Nanobody substitutions against a bacterial DUF433 protein

The target is a bacterial DUF433 domain-containing protein, and the sequence used here may represent just one domain. Its site combines helices, which offer both hydrophobic and charged side chains, with loops that expose backbone groups for hydrogen bonding.

Target sequence: MIESRTLEGLISKDPQIHNGRPTIAGTGNTVRAIAIMYKQGLTPEEITVELPLSLAQVYAALTYYHLNTDEIEADIRRDSEAELKEKYGRSING

Starting nanobody: EVQLVESGGGVVQPGGSLRLSCAASGFALSNAIMYWYRQAAGIERELIASINILGRTSYVDSVKGRFTISRDNSENTMYLQMNSLRAEDTGLYYCTAIHFIRDGMSIWTAFYWGQGTLVTVSS

Structure prediction before any mutation:
Amino acid sequence: MIESRTLEGLISKDPQIHNGRPTIAGTGNTVRAIAIMYKQGLTPEEITVELPLSLAQVYAALTYYHLNTDEIEADIRRDSEAELKEKYGRSING
Amino acid sequence: EVQLVESGGGVVQPGGSLRLSCAASGFALSNAIMYWYRQAAGIERELIASINILGRTSYVDSVKGRFTISRDNSENTMYLQMNSLRAEDTGLYYCTAIHFIRDGMSIWTAFYWGQGTLVTVSS
């Protein structure tokens, strides 16, 4: 009998890895990085070439992103705004 | 240390052209998505052009056909060629980057901003 694999455990949060940001389990590849590549027009297949990941891992990250878009987008914006304020004393929103 | 330094801004008449440069140090442009943003006084900043790690470009509708983003990996510099400039293009132009930092089999993202270069389009 062949058992089906499940999606459980493909994404993890570990406080010692990228401050607990969602990553592909067993790797340090953040969902944030995968989502950024995808939003900039890389296909899942192209992402597997850039990051030596399986398509299952990439789709798991994108699934997490689409289920938790507000979380991931807020993290992206928070880090980009913090860098701008620290370096130049400006708000991204002007 | 990472830096993005814009240059090439200035005062130009409507219909004129400018070429902006964004010189990067501390990382290779080939490992980053590069962006041009602009911000006019009193208006929220606008993403106007991007070039991804595979070299594919994207533009907001208001600049399509007039602006061209490009990069030269050997000079570690990104460019924005701006043609057919209009008064509405006046603003502070920033280059930004999302750098994909590879550490073994793992990847992280870091966000970098330049200080901006001013473009004024007036007669």

Every structure and effect on binding here is a computed, presumably reasonable estimate, and none is measured. Residues are numbered sequentially along each chain, without an antibody numbering scheme. Each candidate carries one substitution in the binder and is compared with the template, meaning the best design so far.

Q: The binder's Trp108, in CDR3, rests against target His18 and Arg21. What does W108D do?

A: It is predicted to be helpful and enters the template. Aspartate keeps the His18 contact, forms salt bridges with target Arg21 and Arg32, and hydrogen-bonds to Thr30. The backbone of binder Ile107 also bonds to Thr30, while binder Phe111 loses touch with Arg32. A small acid probably suits this basic patch better than a large ring.

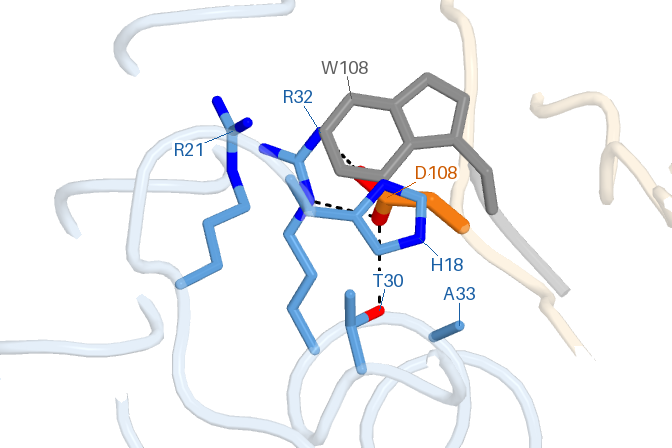
W108D, with the old side chain in gray, the new one in orange, and target His18, Arg21, Thr30 and Arg32 in blue. In every panel, a dashed line is a polar contact in that particular model; the discussion ignores those that don't recur across predictions.

Q: Phe111 in CDR3 lies against target Ile76, Asp79 and Ser80. How does F111T fare?

A: Predicted affinity increases, and the substitution is carried forward. Threonine touches only Ser80. Binder Ile107 adds a backbone hydrogen bond to target Thr30, while binder Trp113 gives up contacts with Ser80 and Tyr88. Removing the bulky ring may let CDR3 settle more comfortably.

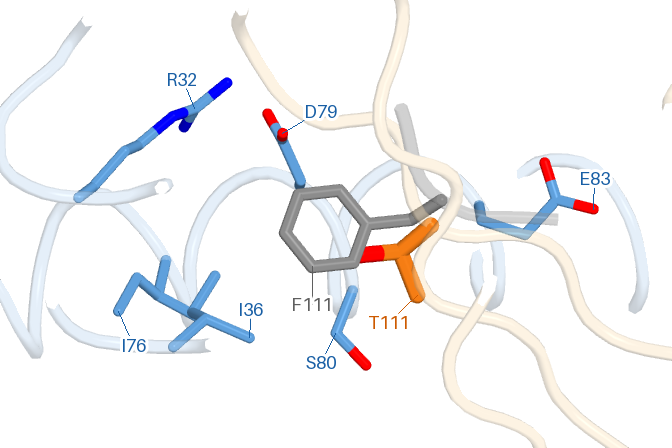
F111T beside target Ile76, Asp79 and Ser80.

Q: Arg56 in CDR2 forms a salt bridge with target Glu46 and a hydrogen bond to the Gly41 backbone. What follows from R56L?

A: A predicted loss, so Arg56 stays. Leucine finds no lasting contact with the target, presumably because it has neither the charge nor the hydrogen-bond donors of arginine.

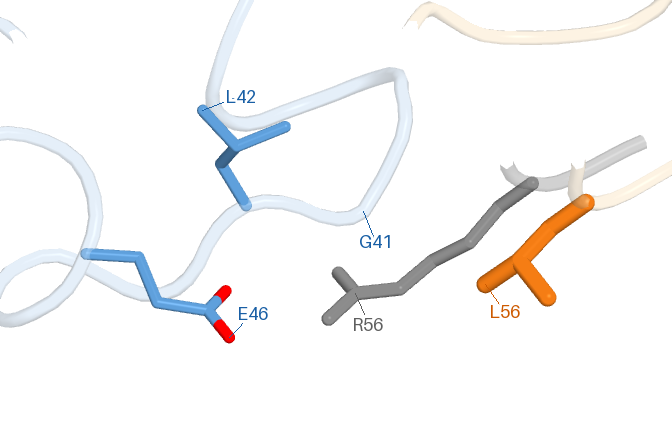
R56L with target Gly41, Leu42 and Glu46.

Q: Tyr112 in CDR3 only grazes target Glu83. What happens with Y112G?

A: It is predicted to be very damaging, and the binder can no longer be placed reliably on the target. So slight a contact does not explain this. The ring may support CDR3 itself, and glycine may leave the loop too flexible.

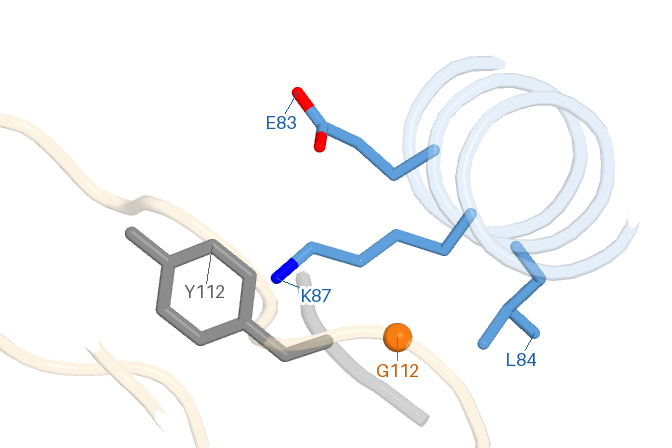
Y112G near target Glu83, Leu84 and Lys87.

Q: Asp108 in CDR3 pairs with target Arg21 and Arg32 and contacts His18 and Thr30. How does D108H compare?

A: It is computed to be strongly unfavorable. Histidine retains only the His18 contact, and binder Ile107 loses backbone hydrogen bonds to target Gly28 and Thr30. Without the negative charge, this stretch of CDR3 appears less well anchored.

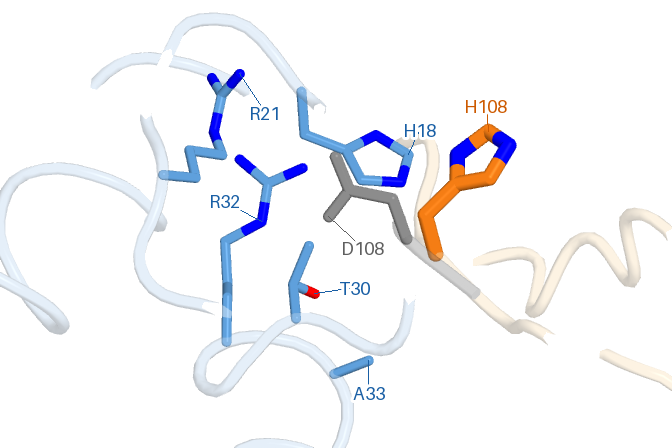
D108H among target His18, Arg21, Thr30 and Arg32.

Q: Tyr35 in CDR1 leans on target Gln40 and hydrogen-bonds to it. What is the effect of Y35R?

A: Predicted affinity decreases, and the template keeps its tyrosine. Arginine just brushes Gln40, which suggests that a flexible, charged chain is a poor replacement for the flat ring and its hydroxyl.

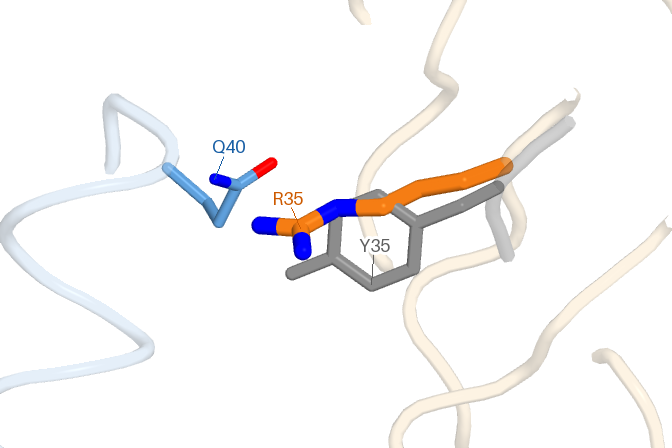
Y35R next to target Gln40.

Q: Ile33, also in CDR1, touches the same target Gln40. What comes of I33Y?

A: A large predicted loss. Tyrosine reaches target Ile36 as well as Gln40, and the backbone of binder Met105 gains a hydrogen bond to target Asn29, so the contacts do not account for the result. The larger ring may crowd the interface.

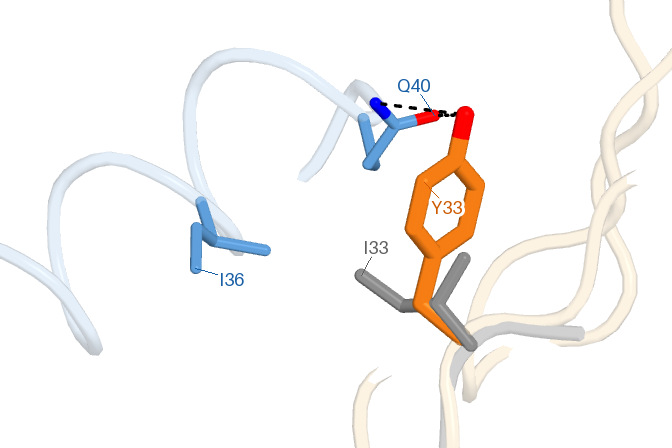
I33Y with target Ile36 and Gln40.

Q: Thr111 in CDR3 sits against target Ser80. What about T111N?

A: This candidate is computed to be unfavorable, although asparagine touches both Asp79 and Ser80 on the target. The contacts offer no clear reason; perhaps the amide fits this spot less well than a compact hydroxyl side chain.

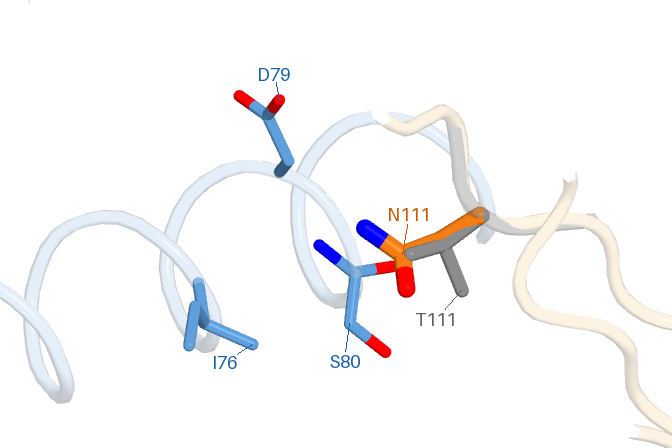
T111N near target Ile76, Asp79 and Ser80.

Q: Ile107 in CDR3 bonds through its backbone to target Gly28, Asn29 and Thr30, and nestles against Asn29, Ala33 and Leu51. Where does I107T lead?

A: It is predicted to be advantageous and becomes part of the template. Threonine gives up packing against Asn29 and Ala33, but keeps the backbone bonds and the Leu51 contact and adds a side-chain hydrogen bond to Asn29. It branches like isoleucine, so it probably preserves the loop's shape while offering a polar neighbor a partner.

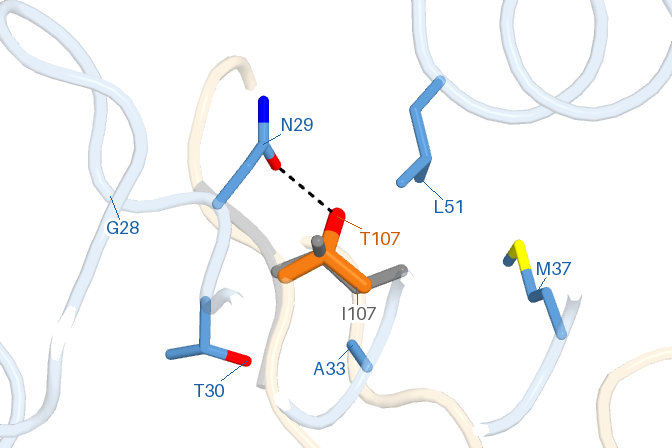
I107T with target Gly28, Asn29, Thr30, Ala33 and Leu51.

Q: Asn52 in CDR2 hydrogen-bonds to the backbone of target Gln40 and touches Leu42. How does N52L turn out?

A: It is predicted to be severely harmful, and no dependable arrangement of the complex emerges. Leucine is similar in size but its side chain cannot hydrogen-bond, so it may leave a target backbone group covered and unpaired.

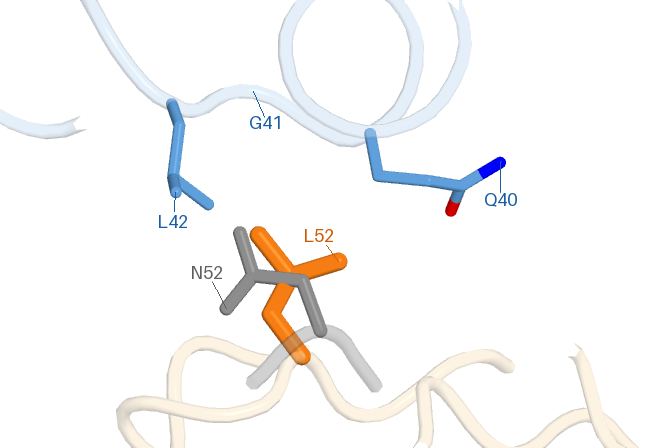
N52L beside target Gln40, Gly41 and Leu42.

Q: In the current template, Ile33 of CDR1 contacts target Ile36 and Gln40. What does I33E change?

A: It is predicted to be harmless but no better, so isoleucine stays. Glutamate loses Ile36 and still lies against Gln40. Its slim, flexible chain may fit where the tyrosine ring is too bulky.

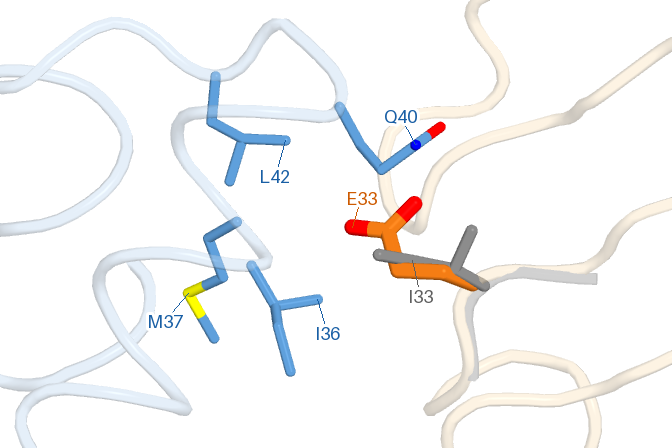
I33E near target Ile36 and Gln40.

Q: Thr107 in CDR3 hydrogen-bonds along the target loop from Gly28 to Thr30 and touches Leu51. What is the result of T107R?

A: Predicted affinity decreases sharply. Arginine lies against Gly28 and Asn29, but of the hydrogen bonds it keeps only the backbone pairing with Thr30. Binder Met105 and Ser106 lose contacts too, so the long side chain seems to disturb the whole segment.

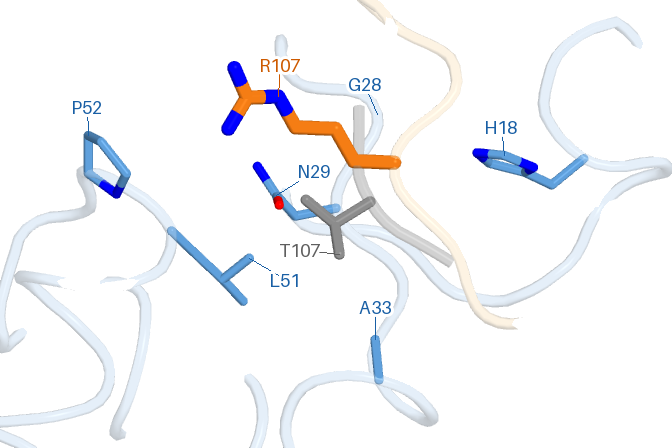
T107R with target His18, Gly28, Asn29 and Leu51.

Q: Asp108 in CDR3 bridges target Arg21 and Arg32 and bonds to Thr30. What does D108L bring?

A: A large predicted loss, with the binder's position on the target left uncertain. Leucine roughly resembles aspartate in shape, which points to charge and hydrogen bonding as the properties that count here.

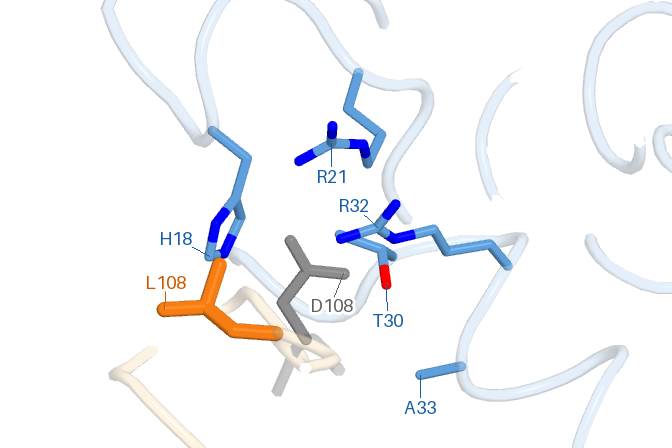
D108L overlaid on the template's pose, with target His18, Arg21, Thr30 and Arg32.

Q: The side chain of Thr107 in CDR3 bonds to target Asn29 and meets Leu51. How does T107Y do?

A: It is computed to be highly unfavorable. Tyrosine contacts both residues, but the side-chain hydrogen bond is gone, as are the backbone bonds from binder positions 105 and 107 to target Gly28. As with arginine, bulk probably keeps the two backbones from lining up.

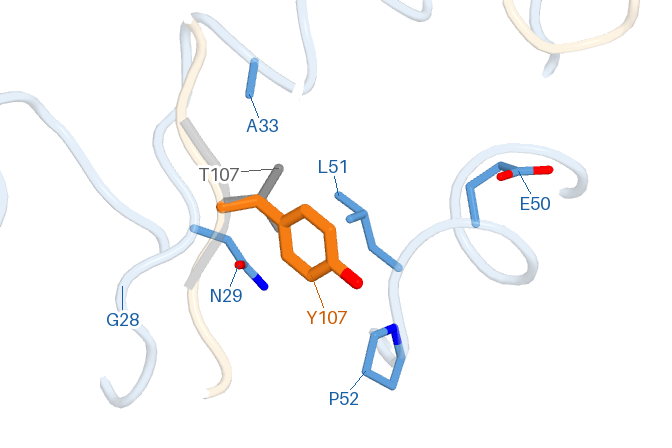
T107Y beside target Gly28, Asn29 and Leu51.

Q: Thr109 in CDR3 hydrogen-bonds to target Arg32 through both backbone and side chain, and rests on Ala33 and Ile36. What happens with T109D?

A: It is predicted to be very harmful. Aspartate gains a salt bridge with Arg32 but leaves Ala33 and Ile36, and binder Thr107 and Asp108 lose hydrogen bonds to target Thr30. The new charge pair apparently cannot repay the lost packing, and adjacent aspartates may repel each other.

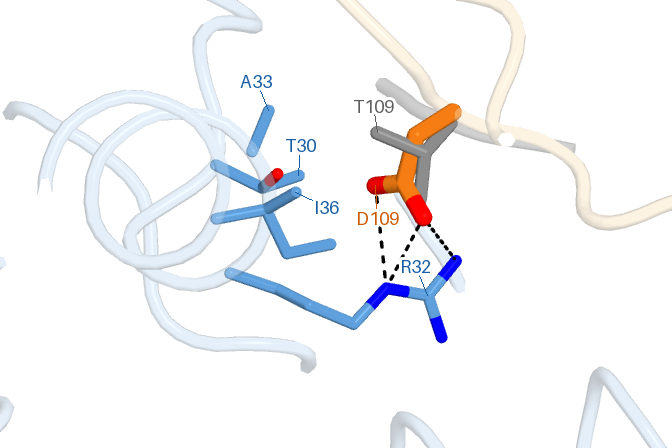
T109D with target Thr30, Arg32, Ala33 and Ile36.

Q: Asp108 in CDR3 engages target His18, Arg21, Thr30 and Arg32. What is the outcome of D108K?

A: Predicted affinity decreases steeply, and the modelled complex is too uncertain to interpret. Lysine brings a positive charge toward two arginines, likely turning attraction into repulsion.

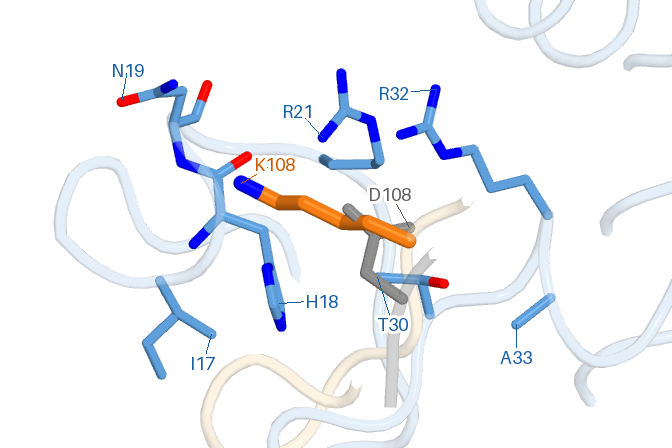
D108K overlaid on the template's pose, with target His18, Arg21, Thr30 and Arg32.

Q: Met105 in CDR3 touches target Thr27 and pairs backbone to backbone with Gly28. How does M105G compare?

A: It is predicted to be tolerated, with no real change, and is not carried forward. The glycine backbone bonds to target Asn29 instead, and binder Tyr94 gains a hydrogen bond to target Arg90. Either the methionine contributes little or the new bonds make up for it.

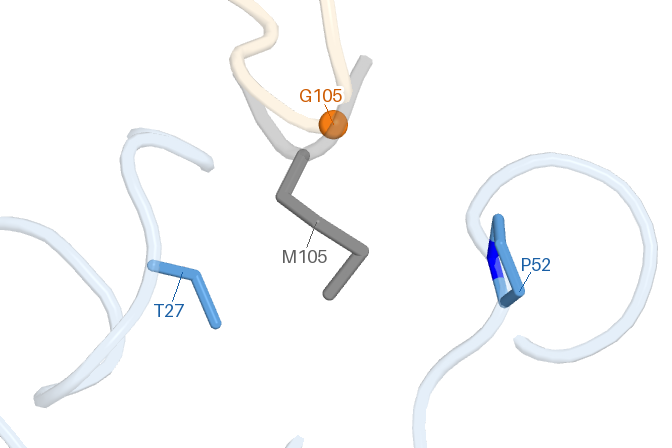
M105G near target Thr27 and Pro52.

Q: Thr111 in CDR3 contacts target Ser80. What does T111S do?

A: It is computed to be neutral, and the template stands. Serine touches target Asp79 in place of Ser80, suggesting that either small hydroxyl side chain can serve here.

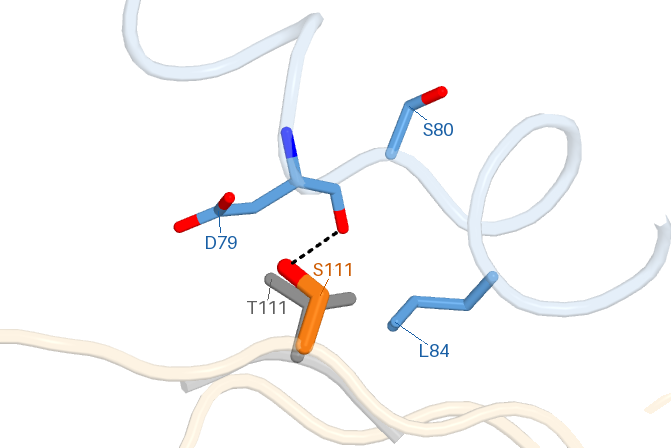
T111S beside target Asp79, Ser80 and Leu84.

The best design overall is W108D+F111T+I107T, a large predicted gain over the starting nanobody, with a confidently modelled interface.

Final sequence: EVQLVESGGGVVQPGGSLRLSCAASGFALSNAIMYWYRQAAGIERELIASINILGRTSYVDSVKGRFTISRDNSENTMYLQMNSLRAEDTGLYYCTAIHFIRDGMSTDTATYWGQGTLVTVSS

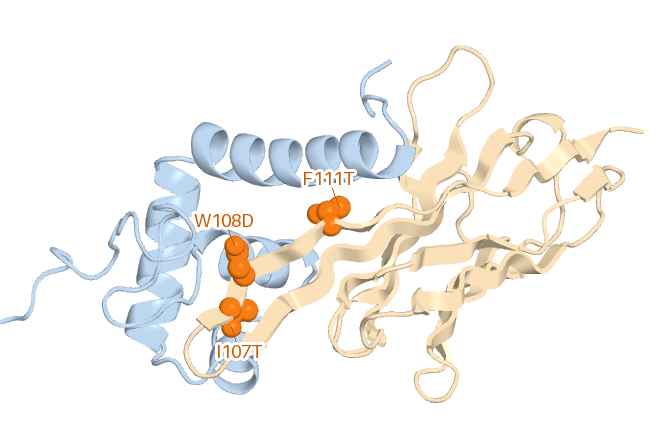
The whole final complex, with the target in pale blue, the binder in pale orange, and the side chains changed by W108D+F111T+I107T as orange spheres.

Against this target, the predictions favor a binder whose CDR3 follows the target loop from Gly28 to Thr30 closely, using short side chains at positions 107 to 109. Binder position 107 does best with threonine, which keeps the backbone bonds and adds one to target Asn29. Position 108 calls for aspartate facing target Arg21 and Arg32. Position 109 prefers threonine, which both bonds to Arg32 and covers target Ala33 and Ile36. Further along the binder, threonine or serine suits position 111, and Tyr112 is worth keeping despite its faint contact.

Outside CDR3, the predictions favor retaining the binder's polar partners: Tyr35 against target Gln40, Asn52 bonded to that residue's backbone, and Arg56 paired with target Glu46. There is some freedom at binder position 105, which accepts glycine, and at 33, which accepts glutamate. The changes they disfavor in the binder are bulky side chains at 33 and 107, loss of the acid at 108, a second acid at 109, arginine at 35, phenylalanine or asparagine at 111, glycine at 112, and leucine in place of the hydrogen-bonding residues at 52 and 56.